Researcher: The binder covers a surface of phosphoglycolate phosphatase made of several short helical stretches and the loops beside them. The binder itself is a helical miniprotein of 78 residues.

Target sequence: MPISRSSSKPFTQQPVIIFDLDGTISDPKVGIVRCMNHALKAHGYPTRDEAEISRYIGPPLDLTFQTLVKSDDPVLVASLVATYRDRYATEGYAENTLYDGMVEVIKALAEHYPLAVCTSKRRDFAEMILARFDLLPYFQFVNGGEIGVQKTQQLSALLHQGDIDARAIMIGDRNVDLIAAHNNGLRAIGVLWGYGDEAELSQENPAEIVGSPEALTTAIRKLAAYIE

Starting binder: MSDEELFRELARRVRRELFAAESQEEADRIVRRFRRRLQRLRREAEREGRSGRLTEEIYDLLEEILEIYFEAGWDGDW

A model of the two together, with the target as the first chain:
């Protein structure tokens, strides 16, 4: 396949490389912890250290608050969730830490592949995060989440709309990313610097599991060549 | 069946189901079903005057269920 020699954007005849955002490009932990503690404090509960709160990152937010405050009162739980989400929408979404090496990887890959983001995070937040890192121009599109729409459905819609084809490669740090890719007939690469460990990621038999952003460029090039 | 035996059985069952789940939606249904079961048990214990220690044990199990959910690779919306 000839490679475009004059495009300022990734050549669309190459496989699209699709990144998750949270836990893959950047770590959302600081914002999440601060928003959880804000909600706890606003409702008269003790705040918790980051290490303690971090154990609760992942499960559904309402269930997490029930456990933290030891109450199933639906009015209280809904208020905690709303207070969390209010701070998240104004401050928390921007309180992210970029993973070391990801800027270099994204820049290098963008020279050869169209790049995209597929995230459960709302599109406008995802775009603002990428813009704050000066990374947004490297992505052909950002696909964001909506209430009730899961990653499998997001990737399915991208395939149906023609934004990606079956050669696309999903990059993610959690099993849900790998499951979504495989349910759509796509290959996936798992990454170990986010929130999932090797045991979790291995359950889905991804094409590769990589331990560092530096290794990701090589893994993607190898997989893209194989898919051809 | 003792409460301890019941809770061990529930933890084993939720682990099997969460690791076998094939979608985020299925995993979310599983954890919410077990939550409803645990809240029913808590309310029954309160009616019977056994609520204090049992309530703490139920929230300890709920925390364990969240750890299993995460360990199985599932992730909620934040």
């Amino acid at each position: 396949m000839p490679i475009s020699r004059s495009s300022s954007k990734p050549f669309t005849q190459q496989p699209v490389i699709i990144f998750d955002l949270d836990g893959t490009i950047s770590d959302p932990k600081v914002g999440i912890v601060r928003c959880m503690n804000h909600a706890l404090k606003a409702h008269g509960y003790p705040t918790r250290d980051e290490a303690e709160i971090s154990r609760y990152i992942g499960p559904p937010l309402d269930l997490t608050f029930q456990t933290l405050v030891k109450s199933d009162d639906p009015v209280l739980v809904a208020s905690l969730v709303a207070t969390y989400r209010d701070r998240y929408a104004t401050e928390g979404y921007a309180e992210n830490t970029l993973y070391d090496g990801m800027v270099e990887v994204i820049k290098a890959l963008a020279e050869h592949y169209p790049l995209a983001v597929c995230t459960s995070k709302r599109r406008d937040f995802a775009e603002m995060i990428l813009a704050r890192f000066d990374l947004l121009p490297y992505f052909q599109f950002v696909n964001g989440g909506e209430i009730g729409v899961q990653k499998t459905q997001q990737l399915s819609a991208l395939l149906h709309q023609g934004d990606i084809d079956a050669r696309a490669i999903m990059i993610g740090d959690r099993n849900v990313d790998l499951i979504a890719a495989h349910n759509n007939g796509l290959r996936a690469i798992g990454v170990l610097w986010g929130y999932g460990d090797e045991a979790e990621l291995s359950q889905e038999n991804p094409a590769e599991i990589v331990g560092s952003p530096e290794a990701l460029t090589t893994a993607i090039r190898k997989l893209a060549a194989y898919i051809e | 069946m003792s409460d301890e035996e019941l809770f061990r059985e529930l933890a084993r069952r939720v682990r099997r189901e969460l690791f076998a789940a094939e979608s985020q939606e299925e995993a979310d249904r599983i954890v919410r079903r077990f939550r409803r079961r645990l809240q029913r048990l808590r309310r029954e214990a309160e009616r019977e005057g056994r609520s204090g220690r049992l309530t703490e044990e139920i929230y300890d199990l709920l925390e364990e269920i969240l750890e299993i959910y995460f360990e199985a690779g599932w992730d909620g919306d934040w």

How does it sit there?

Modeller: Its second helix lies against target D62, L63 and D72, its third runs past R55, P59 and R174, and its tail reaches G58 and V176. All structures and effects on binding here are computed, not measured.

Researcher: What happens with G73T and W74L in the binder's tail?

Modeller: The pair is computed to be strongly unfavorable, with no reliable placement on the target. Binder W74 normally rests on target V176 and I179 and makes a backbone hydrogen bond with R174, while G73 skims R174 through V176 and E200. Leucine may cover too little, or threonine may crowd the turn.

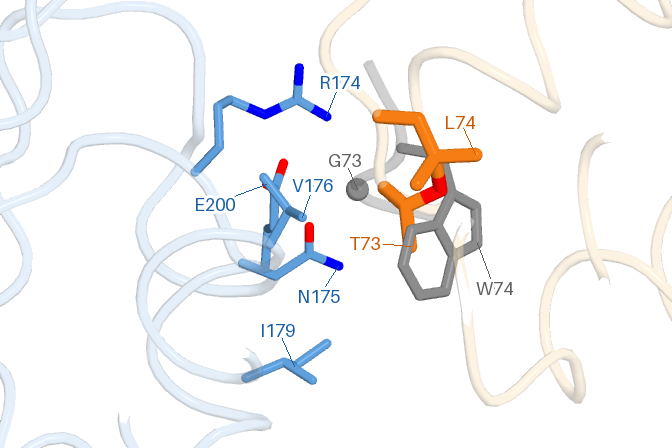
W74L and G73T near target R174, N175, V176, I179 and E200, with old side chains gray, new ones orange and target residues blue. Each close-up shows one of several predicted models, with close polar atoms joined by dashes; the text goes by what most predictions agree on, which may be fewer bonds.

Researcher: And Q39A in helix 2 with Y69H in helix 3?

Modeller: Expect a much weaker binder, again without a dependable arrangement. In the baseline, Q39 leans on target D72 and Y69 lies against P59 and P60. Aromatic rings pair well with prolines, and the smaller, more polar histidine may do so poorly, though either mutation could be responsible.

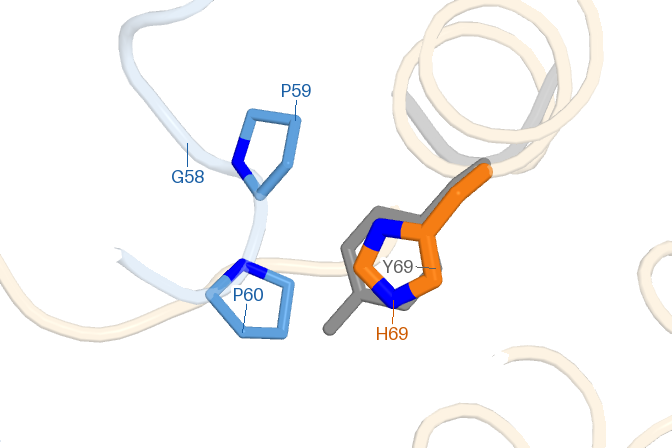
Y69H beside target G58, P59 and P60.

Researcher: What about E22R, in the loop after helix 1, with R32A in helix 2?

Modeller: The variant is computed to be about neutral, so the baseline stays. Position 22 only grazes target I179 and N183 with either side chain. Alanine gives up the R32 salt bridge to target D62, while binder R35 gains a hydrogen bond to Q66. That salt bridge looks dispensable.

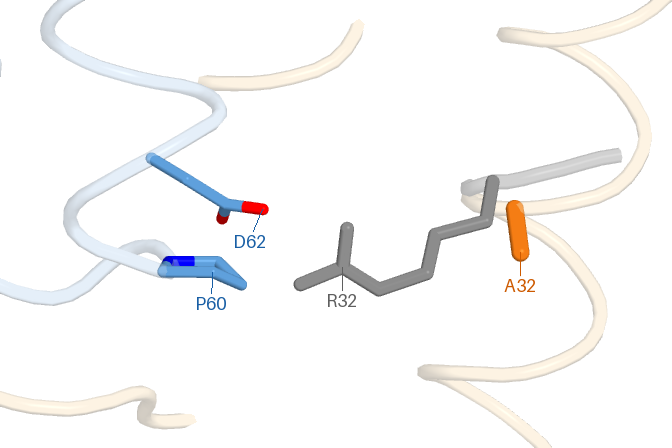
R32A near target P60 and D62.

Researcher: How do W74F and D75S fare in the tail?

Modeller: They are computed to be unfavorable. Phenylalanine loses tryptophan's hold on target V176 and I179 and only brushes G58 and R174. Serine reduces the salt bridge with R174 to a hydrogen bond. Both nonpolar coverage and charge pairing shrink, and either could explain the drop.

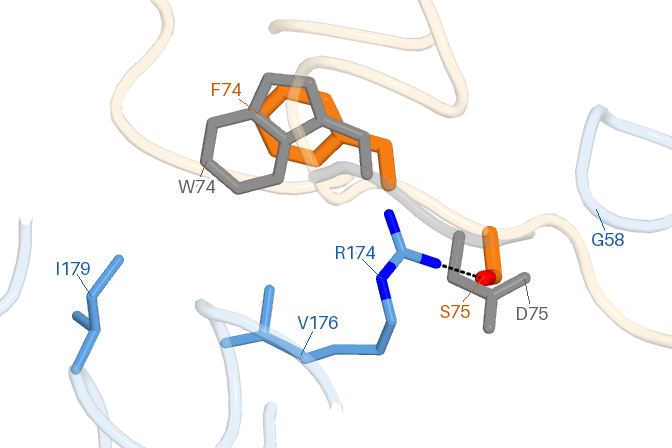
W74F and D75S with target G58, R174, V176 and I179.

Researcher: Suppose helix 2 takes Q39A and R43Q.

Modeller: Predicted binding is essentially unchanged, and neither is kept. Both positions largely let go of target D72, but binder R42 still engages it, which may be enough. Since Q39A is tolerated here, Y69H becomes the likelier cause of the earlier large loss.

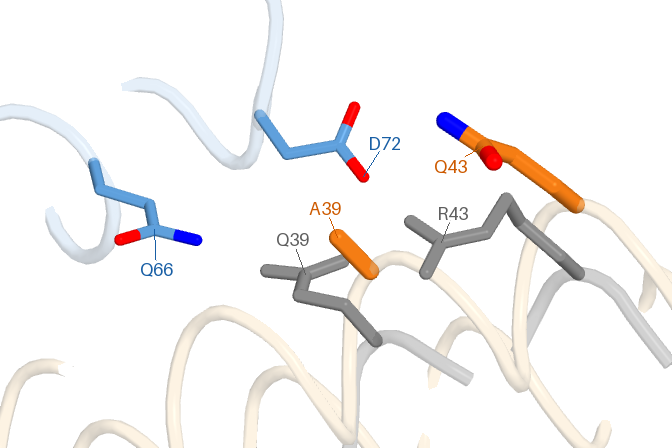
Q39A and R43Q near target Q66 and D72.

Researcher: What of F19Q in helix 1 with R32K?

Modeller: This is expected to be a weaker binder. Glutamine loses the contact F19 makes with target Q203, and lysine, despite its charge, does not hold the salt bridge to D62. Binder F70 also slips off target Y195. The R32A variant loses the same D62 bridge without harm, so suspicion falls more on F19Q.

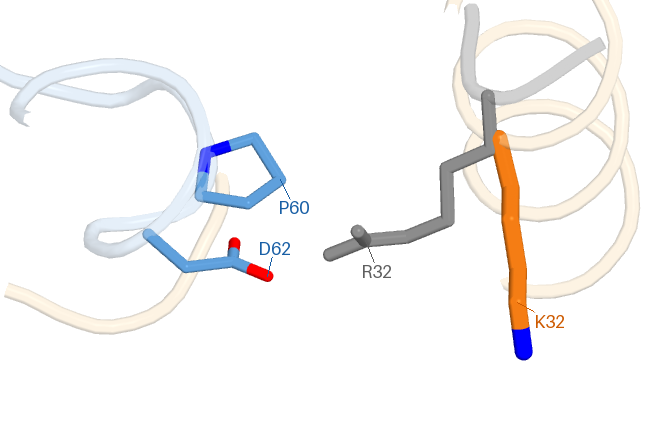
R32K near target P60 and D62.

Researcher: And Y59F with Y69R, both in helix 3?

Modeller: Together they are computed to be highly unfavorable, leaving the binder's position uncertain. Y59 ordinarily lies against target K70, and phenylalanine removes its hydroxyl. Arginine replaces the ring on target P59 and P60 with a flexible, charged chain. That echoes Y69H, but the mutations are not separated.

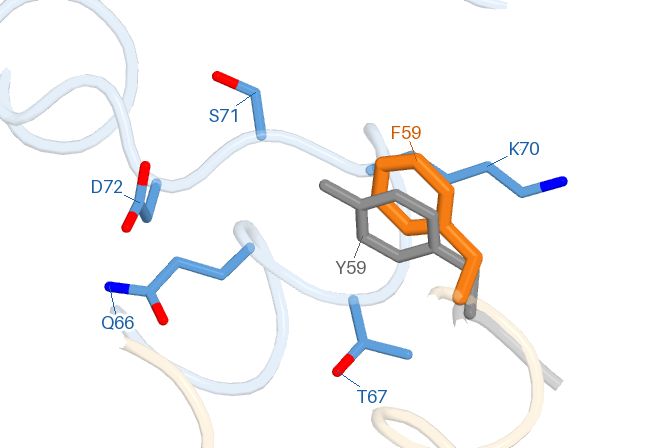
Y59F beside target Q66, T67, K70, S71 and D72.

Researcher: What do R42N in helix 2 and G73K do?

Modeller: A far weaker binder is expected, and no trustworthy complex emerges. Asparagine cannot reproduce the R42 salt bridge to target D72. Lysine adds a long positive side chain close to target R174. Both variants that replace G73 do badly, suggesting little room there, though each carries another mutation.

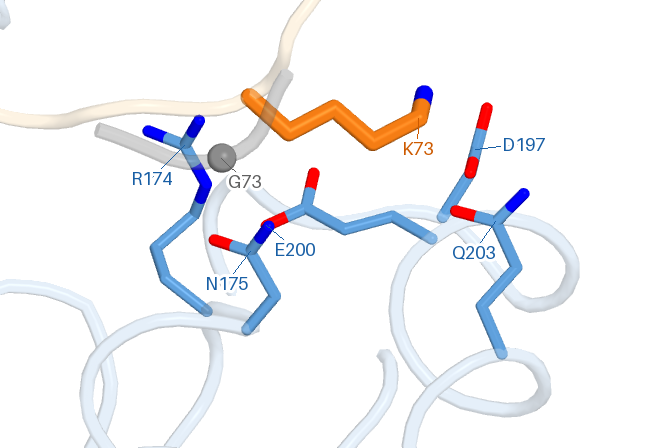
G73K near target R174, N175, D197, E200 and Q203.

Researcher: How about D28E in helix 2 and D77L in the tail?

Modeller: That combination is computed to be unfavorable. E28 makes fuller contact with target P60, and L77 settles against S120, so the added contacts don't explain the result. One possibility is that the tail benefits from a negative charge near target R85, which D77 just reaches.

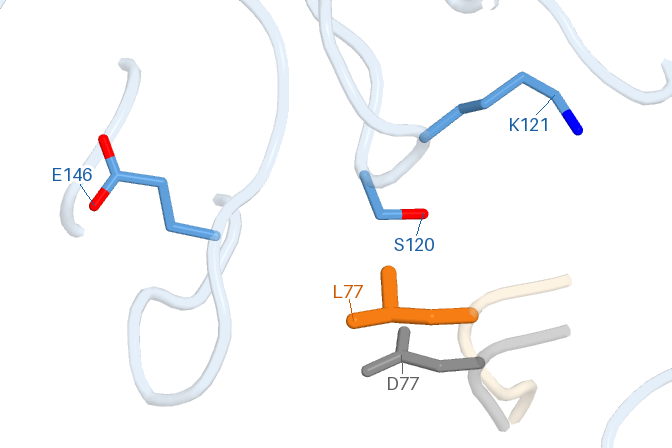
D77L with target S120, K121 and E146.

Researcher: What if helix 3 takes Y59W and F70W?

Modeller: The variant is expected to be a much stronger binder and becomes the baseline. Where Y59 meets target K70, W59 spreads across Q66, T67, K70 and S71. W70 keeps the contacts with R174 and Y195, including the backbone hydrogen bond to R174, and adds G58. The broader rings probably bury more surface, although their separate shares are unknown.

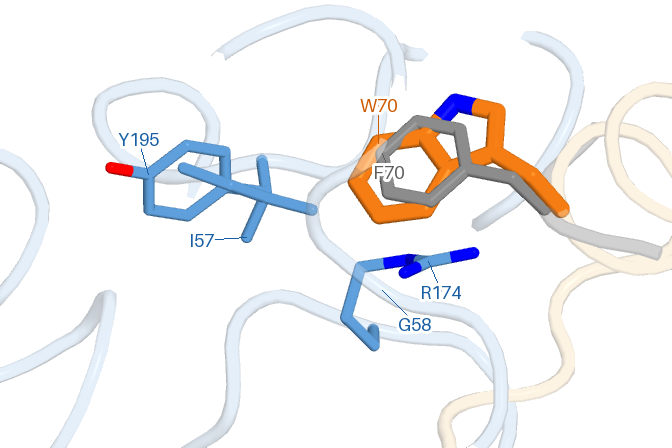
F70W with target I57, G58, R174 and Y195.

Researcher: From there, what about W59F with G76R in the tail?

Modeller: The result is computed to be very unfavorable, with no settled binding geometry. Phenylalanine offers less surface to the target stretch from Q66 to S71. G76 normally makes a backbone-to-backbone hydrogen bond with target G58, a close approach that arginine could obstruct.

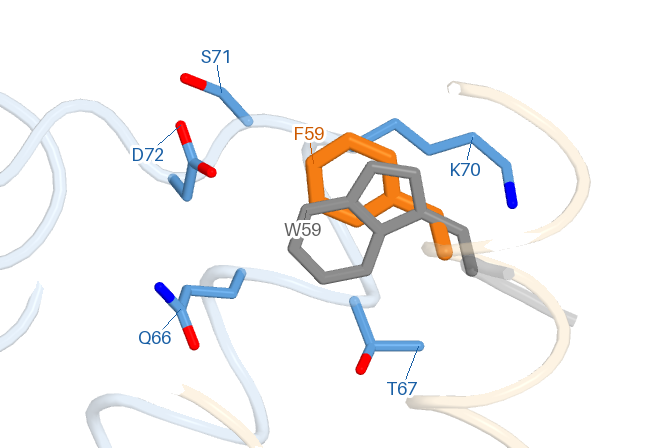
W59F beside target Q66, T67, K70, S71 and D72.

Researcher: And Y69W with W70E?

Modeller: A weaker binder is expected. W69 still covers target P59 and P60. E70 gains a salt bridge with R174 but loses Y195, and helix 2 rearranges its contacts around D62 and L63. The new charge pair may not repay the lost aromatic surface, though W69 could also contribute.

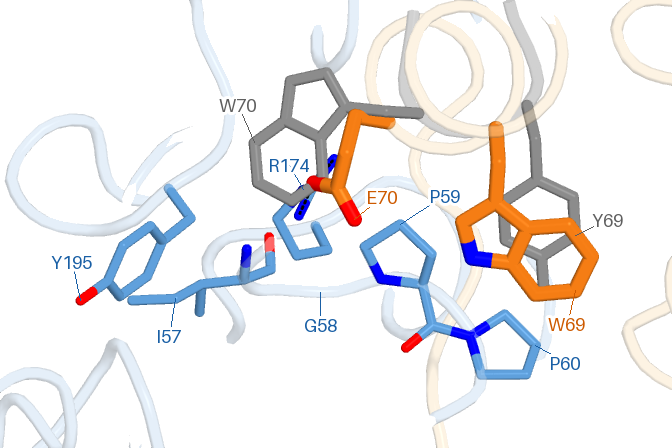
W70E and Y69W with target I57, G58, P59, P60, R174 and Y195.

Researcher: What comes of R35Q in helix 2 and L62K in helix 3?

Modeller: These are computed to be favorable, and both join the baseline. Q35 stays against target L63 but gives up arginine's hydrogen bonds to the L63 backbone, Q66 and T67. K62 lightly reaches Q66 and T67, whereas leucine has no lasting target contact. Binder G73 also gains a backbone hydrogen bond with target V176. Lysine may suit this polar edge, but the contacts don't clearly account for the gain.

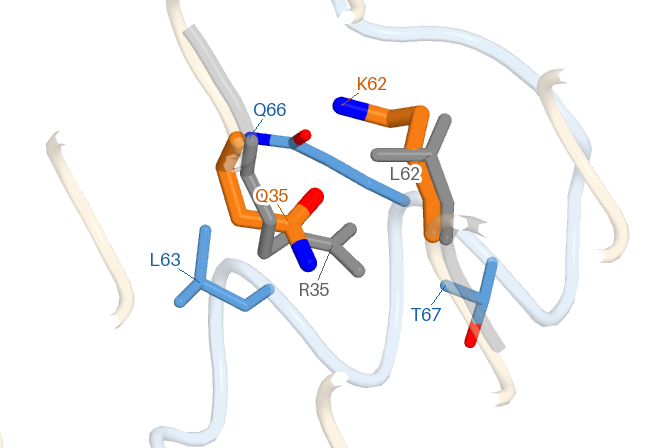
R35Q and L62K with target L63, Q66 and T67.

Researcher: What about F19R and W59R?

Modeller: This should be a far weaker binder by prediction, with no well-defined placement. The mutations remove the rings that meet target Q203 and the Q66 to S71 stretch. Arginine at 59 would also bring positive charge near target K70, a plausible but unisolated cause.

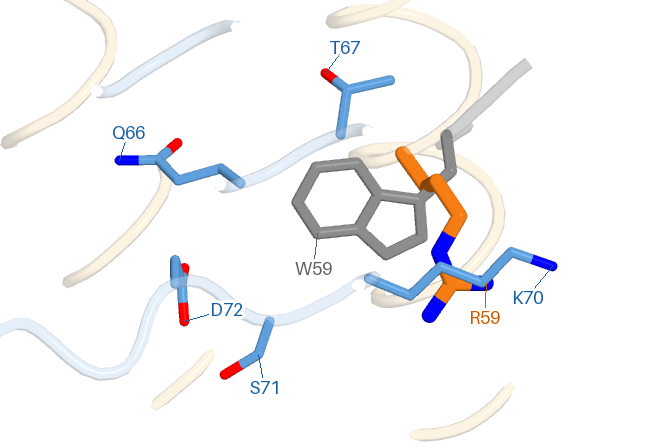
W59R beside target Q66, T67, K70, S71 and D72.

Researcher: And F19Y with E25Q, near the start of helix 2?

Modeller: The computed effect is negligible, so the baseline holds. Tyrosine preserves the contact with target Q203, while Q25 loosens its contact with Q150. Position 19 seems to accept either ring, and the charge at 25 appears to matter little.

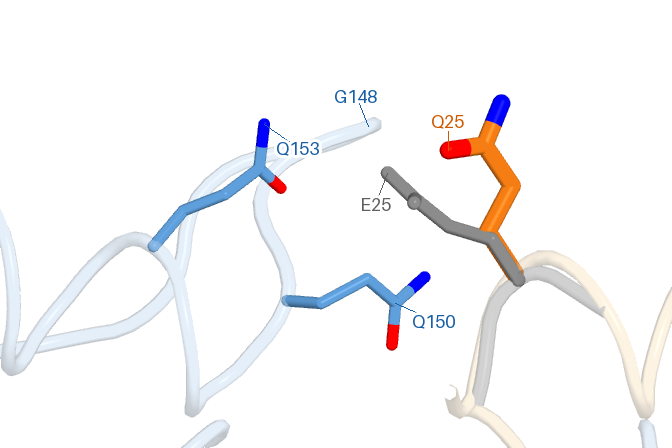
E25Q near target G148, Q150 and Q153.

Researcher: How do Q39N and D75E turn out?

Modeller: The variant is expected to be a stronger binder, and both are kept. N39 adds a hydrogen bond to target D72. In this baseline D75 only skims the target, whereas the longer E75 lies against R174 and V176 and forms a salt bridge with R174. Binder K62 gains a hydrogen bond to Q66. Together these apparently outweigh E75 approaching the like-charged target D173 and the loss of the G73 bond to V176.

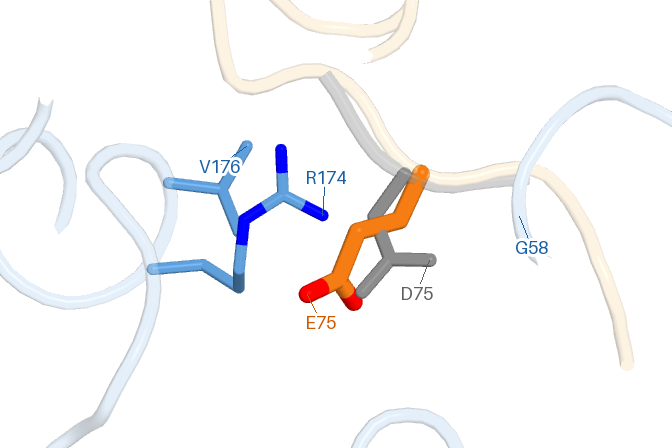
D75E with target G58, R174 and V176.

Researcher: Which design is best overall?

Modeller: That one, carrying R35Q, Q39N, Y59W, L62K, F70W and D75E. It is expected to be a much stronger binder than the starting design, and its interface is modelled with confidence.

Final binder: MSDEELFRELARRVRRELFAAESQEEADRIVRRFQRRLNRLRREAEREGRSGRLTEEIWDLKEEILEIYWEAGWEGDW

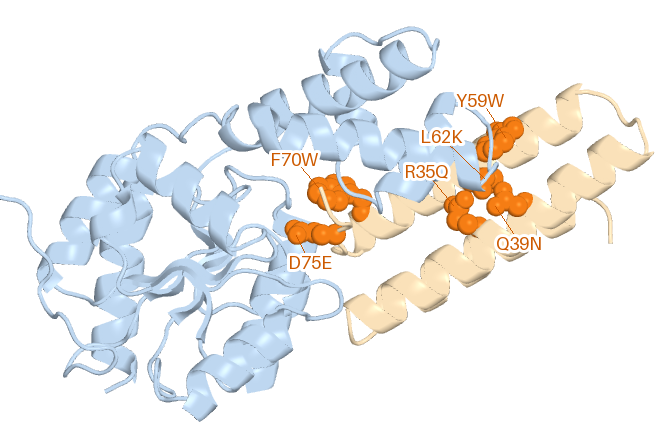
The final complex, with the target pale blue, the binder pale orange and side chains that differ from the start as orange spheres.

Researcher: So what does this target want from a binder?

Modeller: The predictions favor broad aromatic side chains, although every mutation comes paired, so individual roles are inferred. They place tryptophan at binder 59 against target Q66 to S71, at 70 against G58, R174 and Y195, and at 74 on V176 and I179. Tyrosine at 69 covers target P59 and P60. Binder L66 on P59 and L63, and W78 on I32, I57 and G58, persist but are never varied.

Around the rings, the favored design has glutamate at 75 for target R174, aspartate at 77 for R85, and glutamates at 63 and 67 for R55. Asparagine at 39 and arginine at 42 meet target D72, with glutamine at 35 on L63 and lysine at 62 beside Q66. The salt bridges from binder 32 and 43 look optional.

The predictions argue against shrinking the rings at 59, 69 and 74, swapping those at 19, 59, 69 or 70 for polar or charged chains, and replacing the glycines at 73 and 76, where the tail runs close to the target's backbone.